Antibody Fv designs against an Lrp family regulator

The target, a DNA-binding Lrp family transcriptional regulator from Pseudochrobactrum: MKPVFLQIQCKPGTTYDVAKTLYEREIASELYSTSGEYDLLAKIYIQEGDDIGKFINDNVHDIPHIIRSLTTLTFKAF

The starting antibody Fv: VH: QVQLVQSGAEVKKPGASVKVSCKASGYTFTKGSIHWVRQAPGQGLEWMGRIIPRSGLRKYAPRLQDRVTMTRDTSTSTVYMELSSLRSEDTAVYYCARLLSSREGYWGQGTTVTVSS VL: DVVMTQSPLSLPVTLGQPASISCKSSQSLVFFDEGNALNWFQQRPGQSPRRLIYWASDRASGVPDRFSGSGSGTDFTLKISRVEAEDVGVYYCMQNLQLPFTFGQGTRLEIK

Predicted starting complex, target first:
């Protein structure tokens, strides 16, 4: 499995609620609050052969208060 | 109603293996991890490991990781815990549970495993 | 590993009186500067544990309001405002901030 990084923008005042839901679903192996246009950064391991776009749609985007997300694929850890 | 229903009691000899099932119902099986916790007679609770049904990702307690295997079958909403090379100190009640912070966390009814020579 | 330490380990209490159980963690349990990943479970004699409290102070479904949790960081408390006969059992705190999840030793509550 390789990691995928997801940046998540939340409605104002809802970042903690979104973070709790991600925690409860155990979607992310690491989860950080961030400054800038996005509010959360999640490190996610996805099974080989899974459709990444479908996974994010099915497991993240049904969480209330998410405005948008940005998915960053990885090629190699150094 | 969330339910975790476990397989029945087992009596095993040292060196054997045991496989306990835990069937989940009343919630979306892929929306949460299932944890295994055991309790030796008169003792406290020991976390054994967990499996995330969505991905199959597993994490085991370091003391047990060479002997424990957790699997899941999403078509039957069932998780399994297998413990090999059984010893008398493995005699315990084995629970599956939802342990993440949630108002609806539940424990299975427990499965007694007795390891006797 | 995060070590969870409960006190007292044995708690005899008079029916109708309050009870208080302390749980201390070896590391902070703060989640995102707001929540505390601390849980309380009750195990009645011969039964599976059941969740009483999650996020340090939130009552689980079906738990009477005589049970309350408080605390933050490393120090947590479970209180029972008026102990009833059905409250006999062992109480465990558990941290679920990081794996491995770890439990306190248990506090045995008995009616004296």
């Amino acid at each position: 499995m390789k990691p995928v990084f997801l940046q998540i923008q939340c409605k104002p005042g809802t970042t903690y609620d979104v973070a709790k839901t991600l925690y409860e679903r155990e979607i992310a192996s690491e989860l950080y609050s961030t400054s800038g246009e996005y509010d959360l950064l999640a490190k996610i391991y996805i099974q080989e052969g899974d459709d990444i776009g479908k996974f994010i749609n099915d497991n993240v985007h049904d969480i209330p208060h998410i405005i948008r997300s940005l998915t960053t694929l990885t090629f190699k850890a150094f | 109603q969330v339910q975790l229903v476990q397989s029945g009691a087992e009596v095993k000899k040292p060196g054997a293996s045991v496989k306990v099932s835990c069937k989940a119902s009343g919630y979306t099986f892929t929306k949460g991890s299932i944890h295994w916790v055991r309790q030796a007679p008169g003792q406290g609770l020991e976390w054994m490991g967990r499996i995330i049904p969505r991905s199959g990702l597993r994490k085991y307690a370091p003391r047990l990781q060479d002997r424990v295997t957790m699997t899941r079958d999403t078509s039957t909403s069932t998780v399994y815990m297998e413990l090999s090379s059984l010893r008398s100190e493995d005699t315990a009640v084995y629970y599956c549970a939802r342990l993440l912070s949630s108002r609806e966390g539940y424990w299975g009814q427990g499965t007694t495993v007795t390891v006797s020579s | 590993d995060v070590v969870m330490t409960q006190s007292p380990l044995s708690l005899p209490v008079t029916l109708g009186q309050p009870a208080s159980i302390s749980c201390k963690s070896s590391q902070s349990l703060v989640f995102f500067d707001e929540g505390n990943a601390l849980n309380w479970f009750q195990q009645r004699p011969g039964q599976s544990p059941r969740r009483l409290i999650y996020w340090a102070s939130d009552r689980a479904s079906g738990v009477p309001d005589r049970f309350s949790g408080s605390g933050s960081g490393t120090d947590f408390t479970l209180k029972i405002s008026r102990v009833e006969a059905e409250d006999v059992g062992v109480y465990y705190c558990m941290q679920n901030l990081q794996l491995p999840f770890t439990f306190g030793q248990g506090t045995r509550l008995e009616i004296k």

The site includes a helical face running from Thr15 to Arg25, the following loop with Glu26, and a patch around Tyr45, Ile46 and Phe55. Binder residues are marked HC (heavy chain) or LC (light chain) and numbered sequentially along each chain; unmarked residues are the target's. All structures and outcomes here come from computation, not experiment. Each design is built on and compared with the best so far, called the parent.

1. Q: HC Leu100, in CDR-H3, rests against Tyr23, Glu24 and Glu26. What does HC Leu100Arg do?
A: It is predicted to be neutral, and the parent stays. The arginine forms a salt bridge with Glu26 but leaves Glu24, perhaps an even trade.

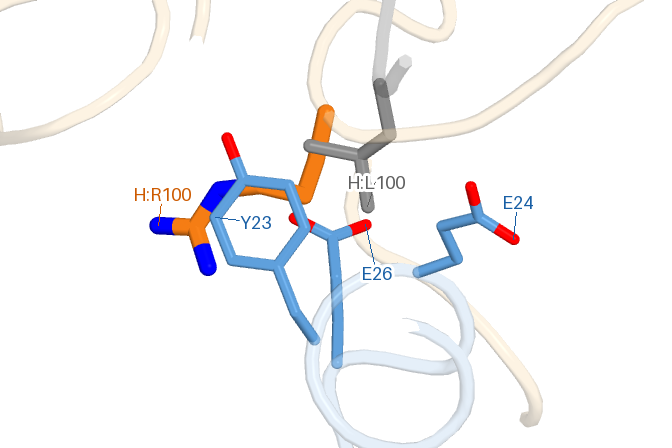
HC Leu100Arg beside Tyr23, Glu24 and Glu26, with the old side chain gray, the new one orange and target residues blue. Throughout, dashed lines are the polar contacts of just the one model drawn; a bond that most other predictions lack is treated as absent in the text.

2. Q: Neither HC Lys31 in CDR-H1 nor LC Asp33 in CDR-L1 holds a steady target contact. How does HC Lys31Asn + LC Asp33Gly fare?
A: It ties with the parent in silico and is set aside. The asparagine only grazes Asn59, and the glycine adds no contact.

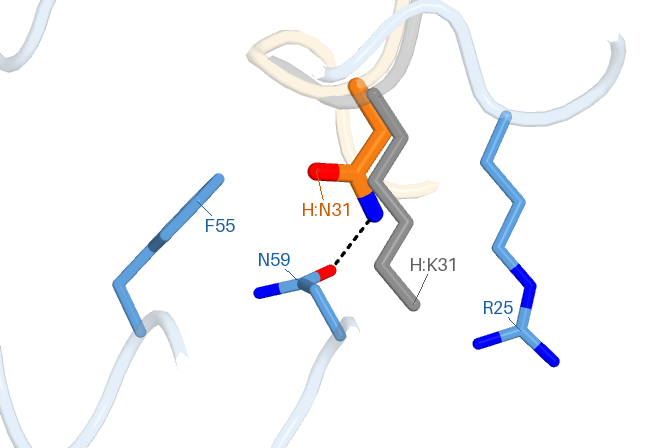
HC Lys31Asn near Arg25, Phe55 and Asn59, with the old binder laid onto the new pose.

3. Q: HC Leu99, in CDR-H3, has no lasting contact with the target. What follows from HC Leu99Gly?
A: The modelled interface improves, and this becomes the parent. Glycine makes no steady contact either, but HC His35 and HC Ser101 gain hydrogen bonds to Glu26, and HC Ser102 meets Glu24, while HC Leu100 leaves Tyr23 and Glu26. Removing bulk probably lets the loop settle differently around Glu26.

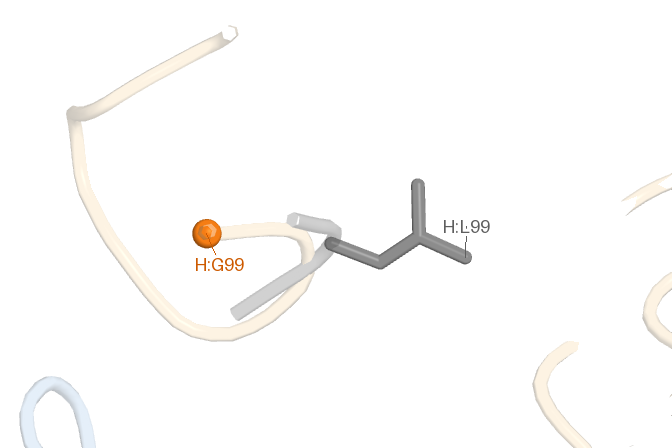
HC Leu99Gly, with the old binder laid onto the new pose and no target residue near enough to draw.

4. Q: HC Lys31 now hydrogen-bonds to the Asp58 backbone, while LC Trp55, in CDR-L2, lies against Lys20 and Tyr23 and hydrogen-bonds to Glu24. What of HC Lys31Arg + LC Trp55Asp?
A: The pair underperforms in silico and is dropped. The arginine merely brushes the target. The aspartate pairs with Lys20, but gives up the ring's packing and puts negative charge near Glu24, both plausible costs.

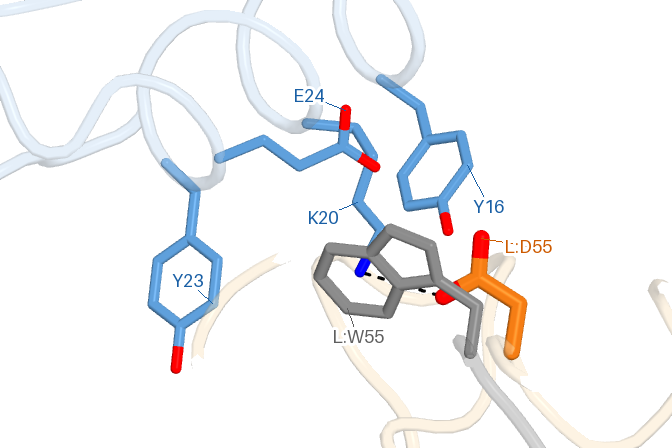
LC Trp55Asp with Tyr16, Lys20, Tyr23 and Glu24.

5. Q: What does HC Lys31Arg do alone, replacing the lysine bonded to the Asp58 backbone?
A: The calculation has no preference, so the parent stays. The arginine loses that bond and sits near the like-charged Arg25. Its neutrality points to LC Trp55Asp as the liability in design 4.

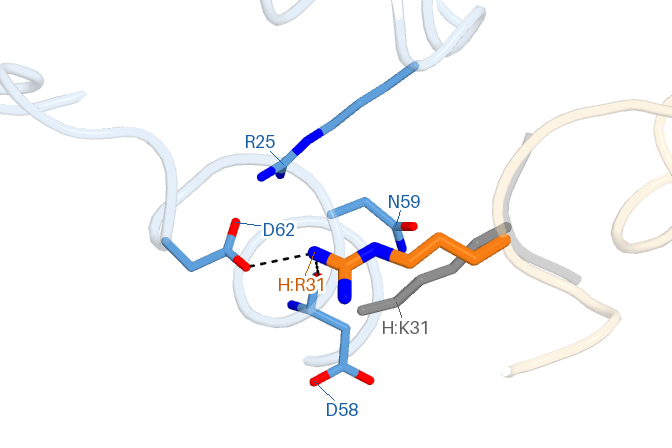
HC Lys31Arg with Arg25, Asp58, Asn59 and Asp62.

6. Q: HC Ser102, in CDR-H3, touches Glu24. How does HC Ser102Ala compare?
A: It is predicted to be harmless, but is not kept. Contact with Glu24 fades as HC Ser101 reaches Tyr23, and the hydroxyl seems dispensable.

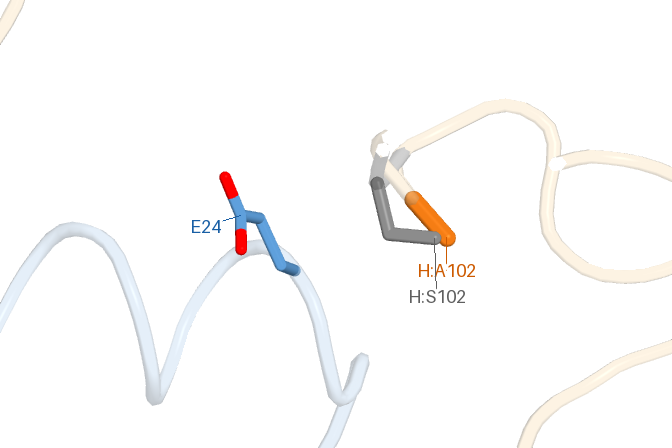
HC Ser102Ala beside Glu24.

7. Q: HC Lys31Ala removes the side chain that reaches toward the Asp58 backbone. What happens?
A: The design matches the parent in silico and is not adopted. Alanine skims Asn59, and new packing of HC Ser55 on Tyr45 and LC Trp55 on Glu24 may offset the lost bond.

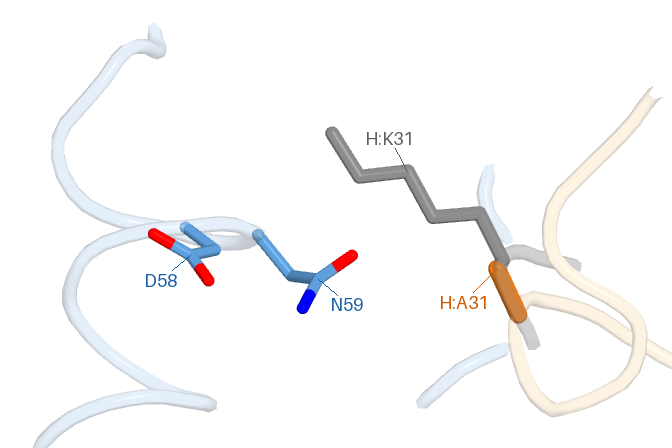
HC Lys31Ala with Asp58 and Asn59.

8. Q: HC Ser101, in CDR-H3, touches and hydrogen-bonds to Glu26. What does HC Ser101Thr bring?
A: The replacement is predicted to be neutral, and serine stays. Threonine still touches Glu26 but bonds to the Glu24 backbone, apparently a comparable arrangement.

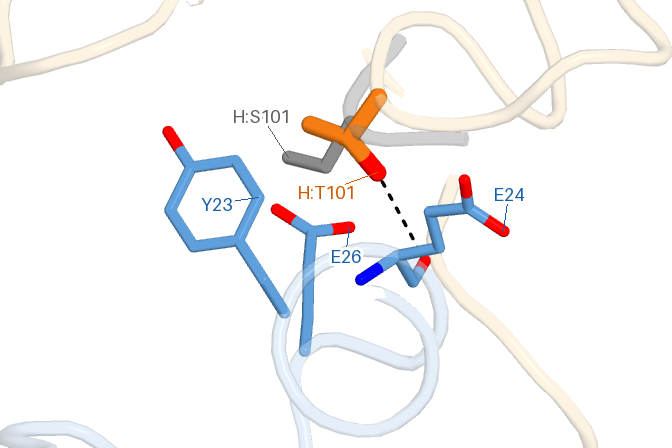
HC Ser101Thr with Tyr23, Glu24 and Glu26.

9. Q: LC Glu34, in CDR-L1, leans on Tyr16. How does LC Glu34Phe fare?
A: It is disfavored by the calculation and discarded. The ring covers Tyr16, Ala19 and Lys20, but LC Phe31 loses Tyr16 and Ala19, and LC Phe32 loses Ala19. The newcomer seems to compete with its neighbors for the same surface.

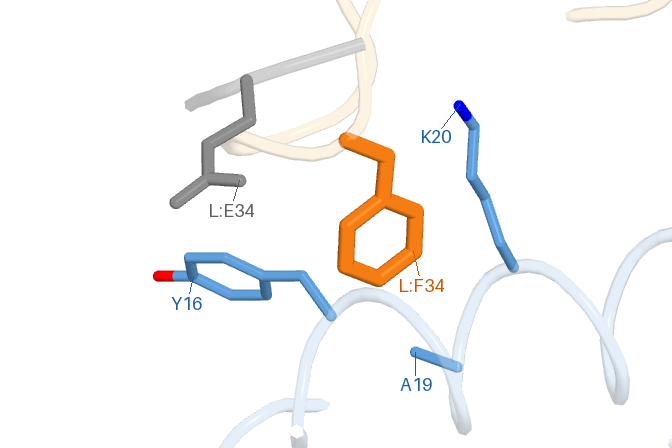
LC Glu34Phe with Tyr16, Ala19 and Lys20.

10. Q: LC Phe31, in the same loop, spans Tyr16, Ala19 and Tyr23. What about LC Phe31Leu?
A: The modelled interface holds level, and the parent stands. Leucine keeps only Tyr23, but LC Phe32 shifts from Tyr32 and Ser33 to Tyr16 and Tyr23, which may compensate.

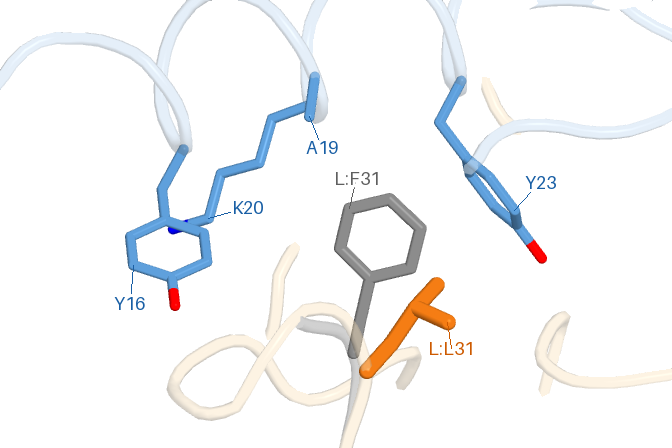
LC Phe31Leu with Tyr16, Ala19, Lys20 and Tyr23.

11. Q: HC Arg54, in CDR-H2, forms a salt bridge with Asp50 and rests on Phe55. What does HC Arg54Phe do?
A: It outperforms the parent in silico by a wide margin and takes its place. The ring nestles against Ile46, Asp50 and Phe55, while HC Ser55 gains Tyr45. This largely hydrophobic patch probably rewards aromatic packing more than charge pairing.

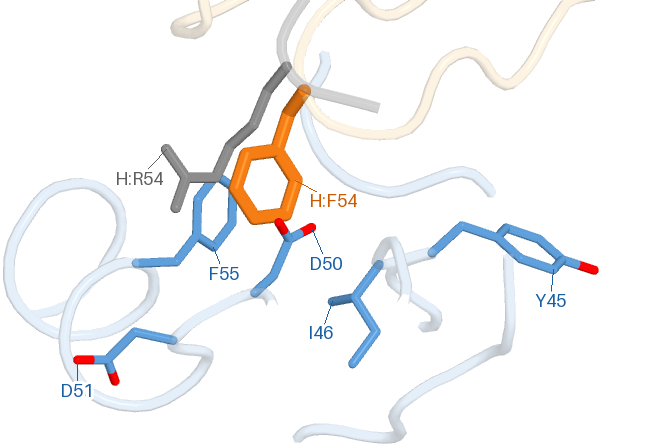
HC Arg54Phe with Tyr45, Ile46, Asp50 and Phe55.

12. Q: LC Phe31 now contacts Ala19, Lys20 and Tyr23. How does LC Phe31Met compare?
A: It is neither favored nor disfavored, and is left behind. Methionine retains only Tyr23, and LC Phe32 again appears to fill in, leaving the target's strands for Lys20 and Tyr23.

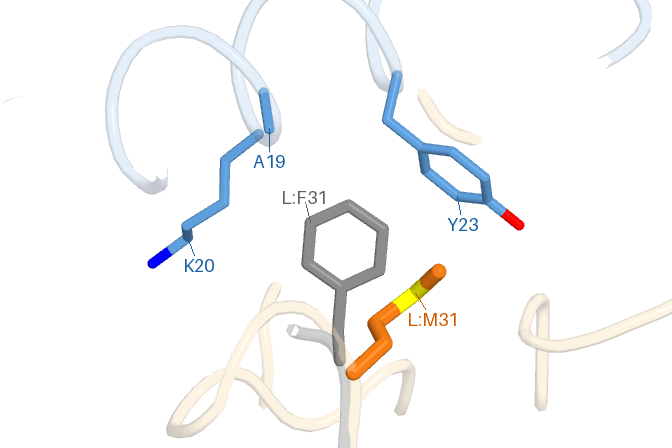
LC Phe31Met with Ala19, Lys20 and Tyr23.

13. Q: HC Lys31 bonds to the Asp58 backbone and touches Asn59. What comes of HC Lys31Leu?
A: The prediction is neutral, so lysine remains. Leucine keeps Asn59 without the hydrogen bond, again suggesting that this bond contributes little.

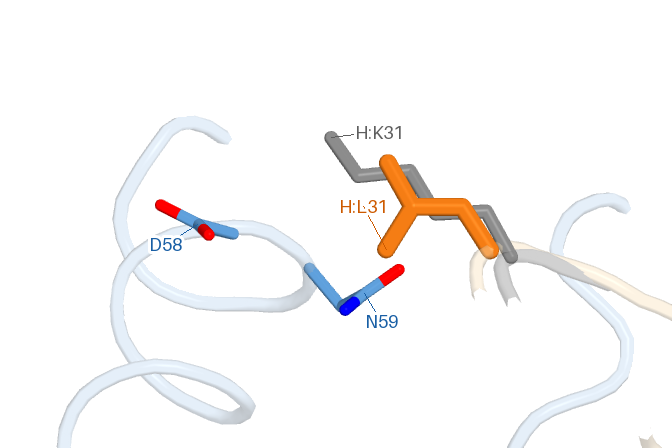
HC Lys31Leu with Asp58 and Asn59.

14. Q: HC Ser33, in CDR-H1, hydrogen-bonds to Glu26. What is the effect of HC Ser33Asp?
A: It is predicted to be strongly deleterious and is rejected. Despite a backbone hydrogen bond to Glu26, the aspartate brings carboxylate close to carboxylate, making repulsion the likely cause. The bonds from HC Lys31 to Asp58 and LC Leu97 to Tyr23 also disappear.

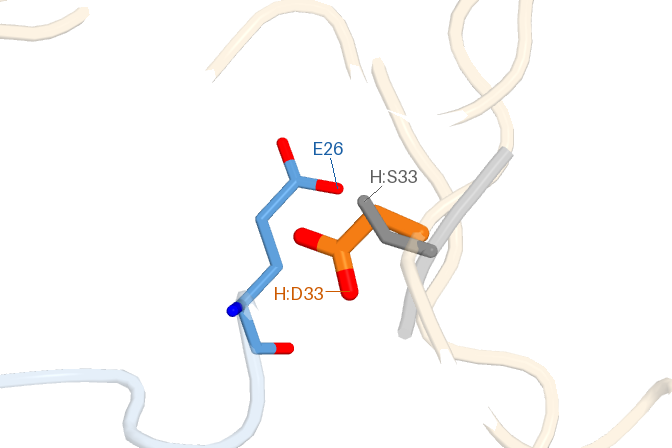
HC Ser33Asp beside Glu26.

15. Q: LC Gly35, in CDR-L1, has no steady target contact in this parent. What does LC Gly35Tyr change?
A: The design comes out even in silico, and glycine stays. Tyrosine lies against Tyr16 and Lys20 and hydrogen-bonds to Asp17. Those gains may be cancelled as LC Phe32 leaves Leu31 and Tyr32 and HC Arg103 nears the like-charged Lys20.

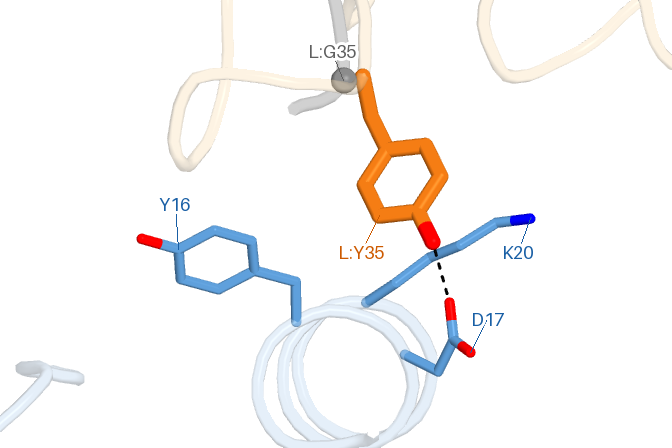
LC Gly35Tyr with Tyr16, Asp17 and Lys20.

16. Q: HC Gly99 only just reaches Glu26. How does HC Gly99His fare?
A: The modelled interface deteriorates, and the parent is retained. Histidine touches Arg25 and bonds to Glu26 and the Glu24 backbone, yet HC Arg103 loses its salt bridge to Glu24 and HC Ser101 its packing on Glu26. As with leucine, bulk here seems to hinder the rest of the loop.

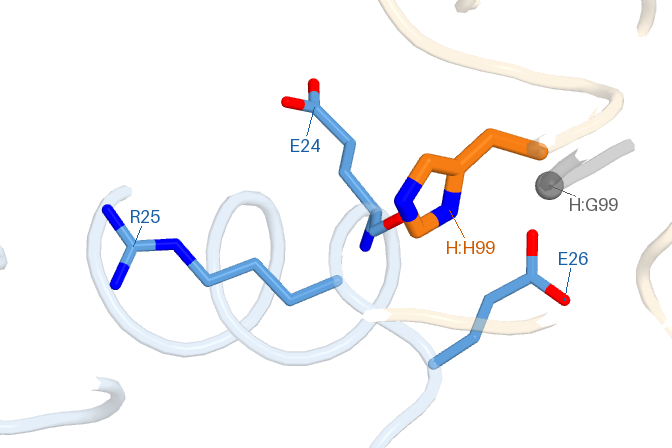
HC Gly99His with Glu24, Arg25 and Glu26.

17. Q: HC Gly56, in CDR-H2, grazes Met1, and the framework residue LC Tyr54 grazes Glu24. What of HC Gly56Asp + LC Tyr54Phe?
A: The pair is predicted to be harmful and is dropped. Both new residues stay at the margin, and HC Arg72 loses a hydrogen bond to Gln47. The contacts offer little explanation, and neither replacement can be singled out.

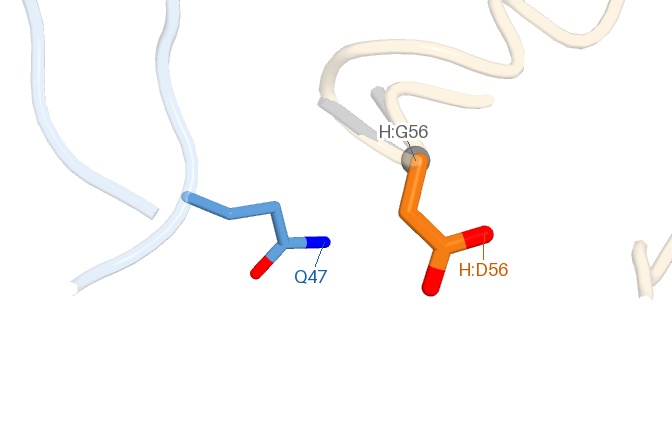
HC Gly56Asp beside Gln47.

18. Q: HC Pro53, in CDR-H2, makes no steady target contact, and LC Glu34 rests on Tyr16. What does HC Pro53Val + LC Glu34Arg do?
A: The calculation favors it, and both replacements are kept. Valine stays off the target, and arginine keeps Tyr16. HC Ile52 gains Ile27, HC Ser55 gains a backbone hydrogen bond with Gln47, and HC Ser33 moves its bond to the Glu26 backbone, while HC Arg72 releases Gln47 and LC Phe32 leaves Leu31. CDR-H2 may have relaxed, but the credit cannot be assigned to either replacement alone.

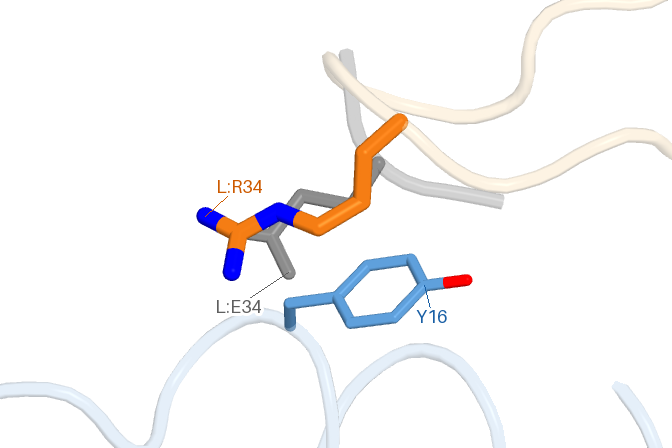
LC Glu34Arg beside Tyr16.

Design 18 is the best overall and far outperforms the start in silico, carrying HC Pro53Val + HC Arg54Phe + HC Leu99Gly + LC Glu34Arg.

Its sequence: VH: QVQLVQSGAEVKKPGASVKVSCKASGYTFTKGSIHWVRQAPGQGLEWMGRIIVFSGLRKYAPRLQDRVTMTRDTSTSTVYMELSSLRSEDTAVYYCARGLSSREGYWGQGTTVTVSS VL: DVVMTQSPLSLPVTLGQPASISCKSSQSLVFFDRGNALNWFQQRPGQSPRRLIYWASDRASGVPDRFSGSGSGTDFTLKISRVEAEDVGVYYCMQNLQLPFTFGQGTRLEIK

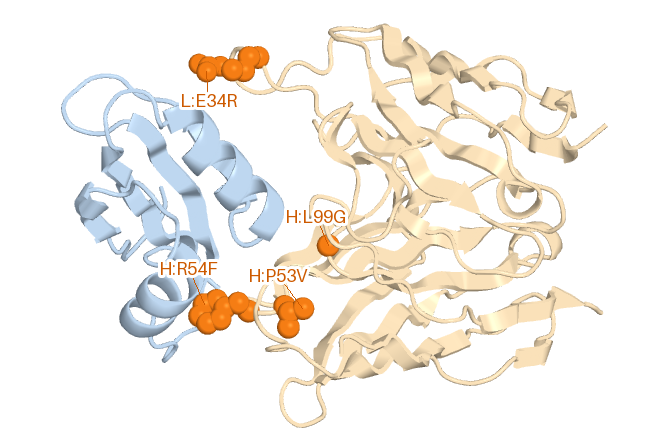
The final complex, with the target pale blue, the binder pale orange and side chains that differ from the start as orange spheres.

What does this target want from a binder? The predictions favor an aromatic ring at HC 54, against Ile46 and Phe55, and hydrogen-bond donors around Glu26, supplied by HC Ser33, HC His35 and HC Ser101. Glycine at HC 99 appears to give that arrangement room. Along the helix, the favored design lays LC Phe31, LC Phe32 and LC Trp55 over the surface from Tyr16 to Tyr23, with salt bridges from HC Arg103 to Glu24 and LC Asp58 to Lys20. HC Val53 and LC Arg34 are favored as a pair.

HC 31 tolerates varied side chains, and LC 31 accepts leucine or methionine. The predictions argue against acidic residues at HC 33 or LC 55, next to the target's glutamates, against bulk at HC 99, and against another phenylalanine at LC 34, where new contacts come at the neighbors' expense.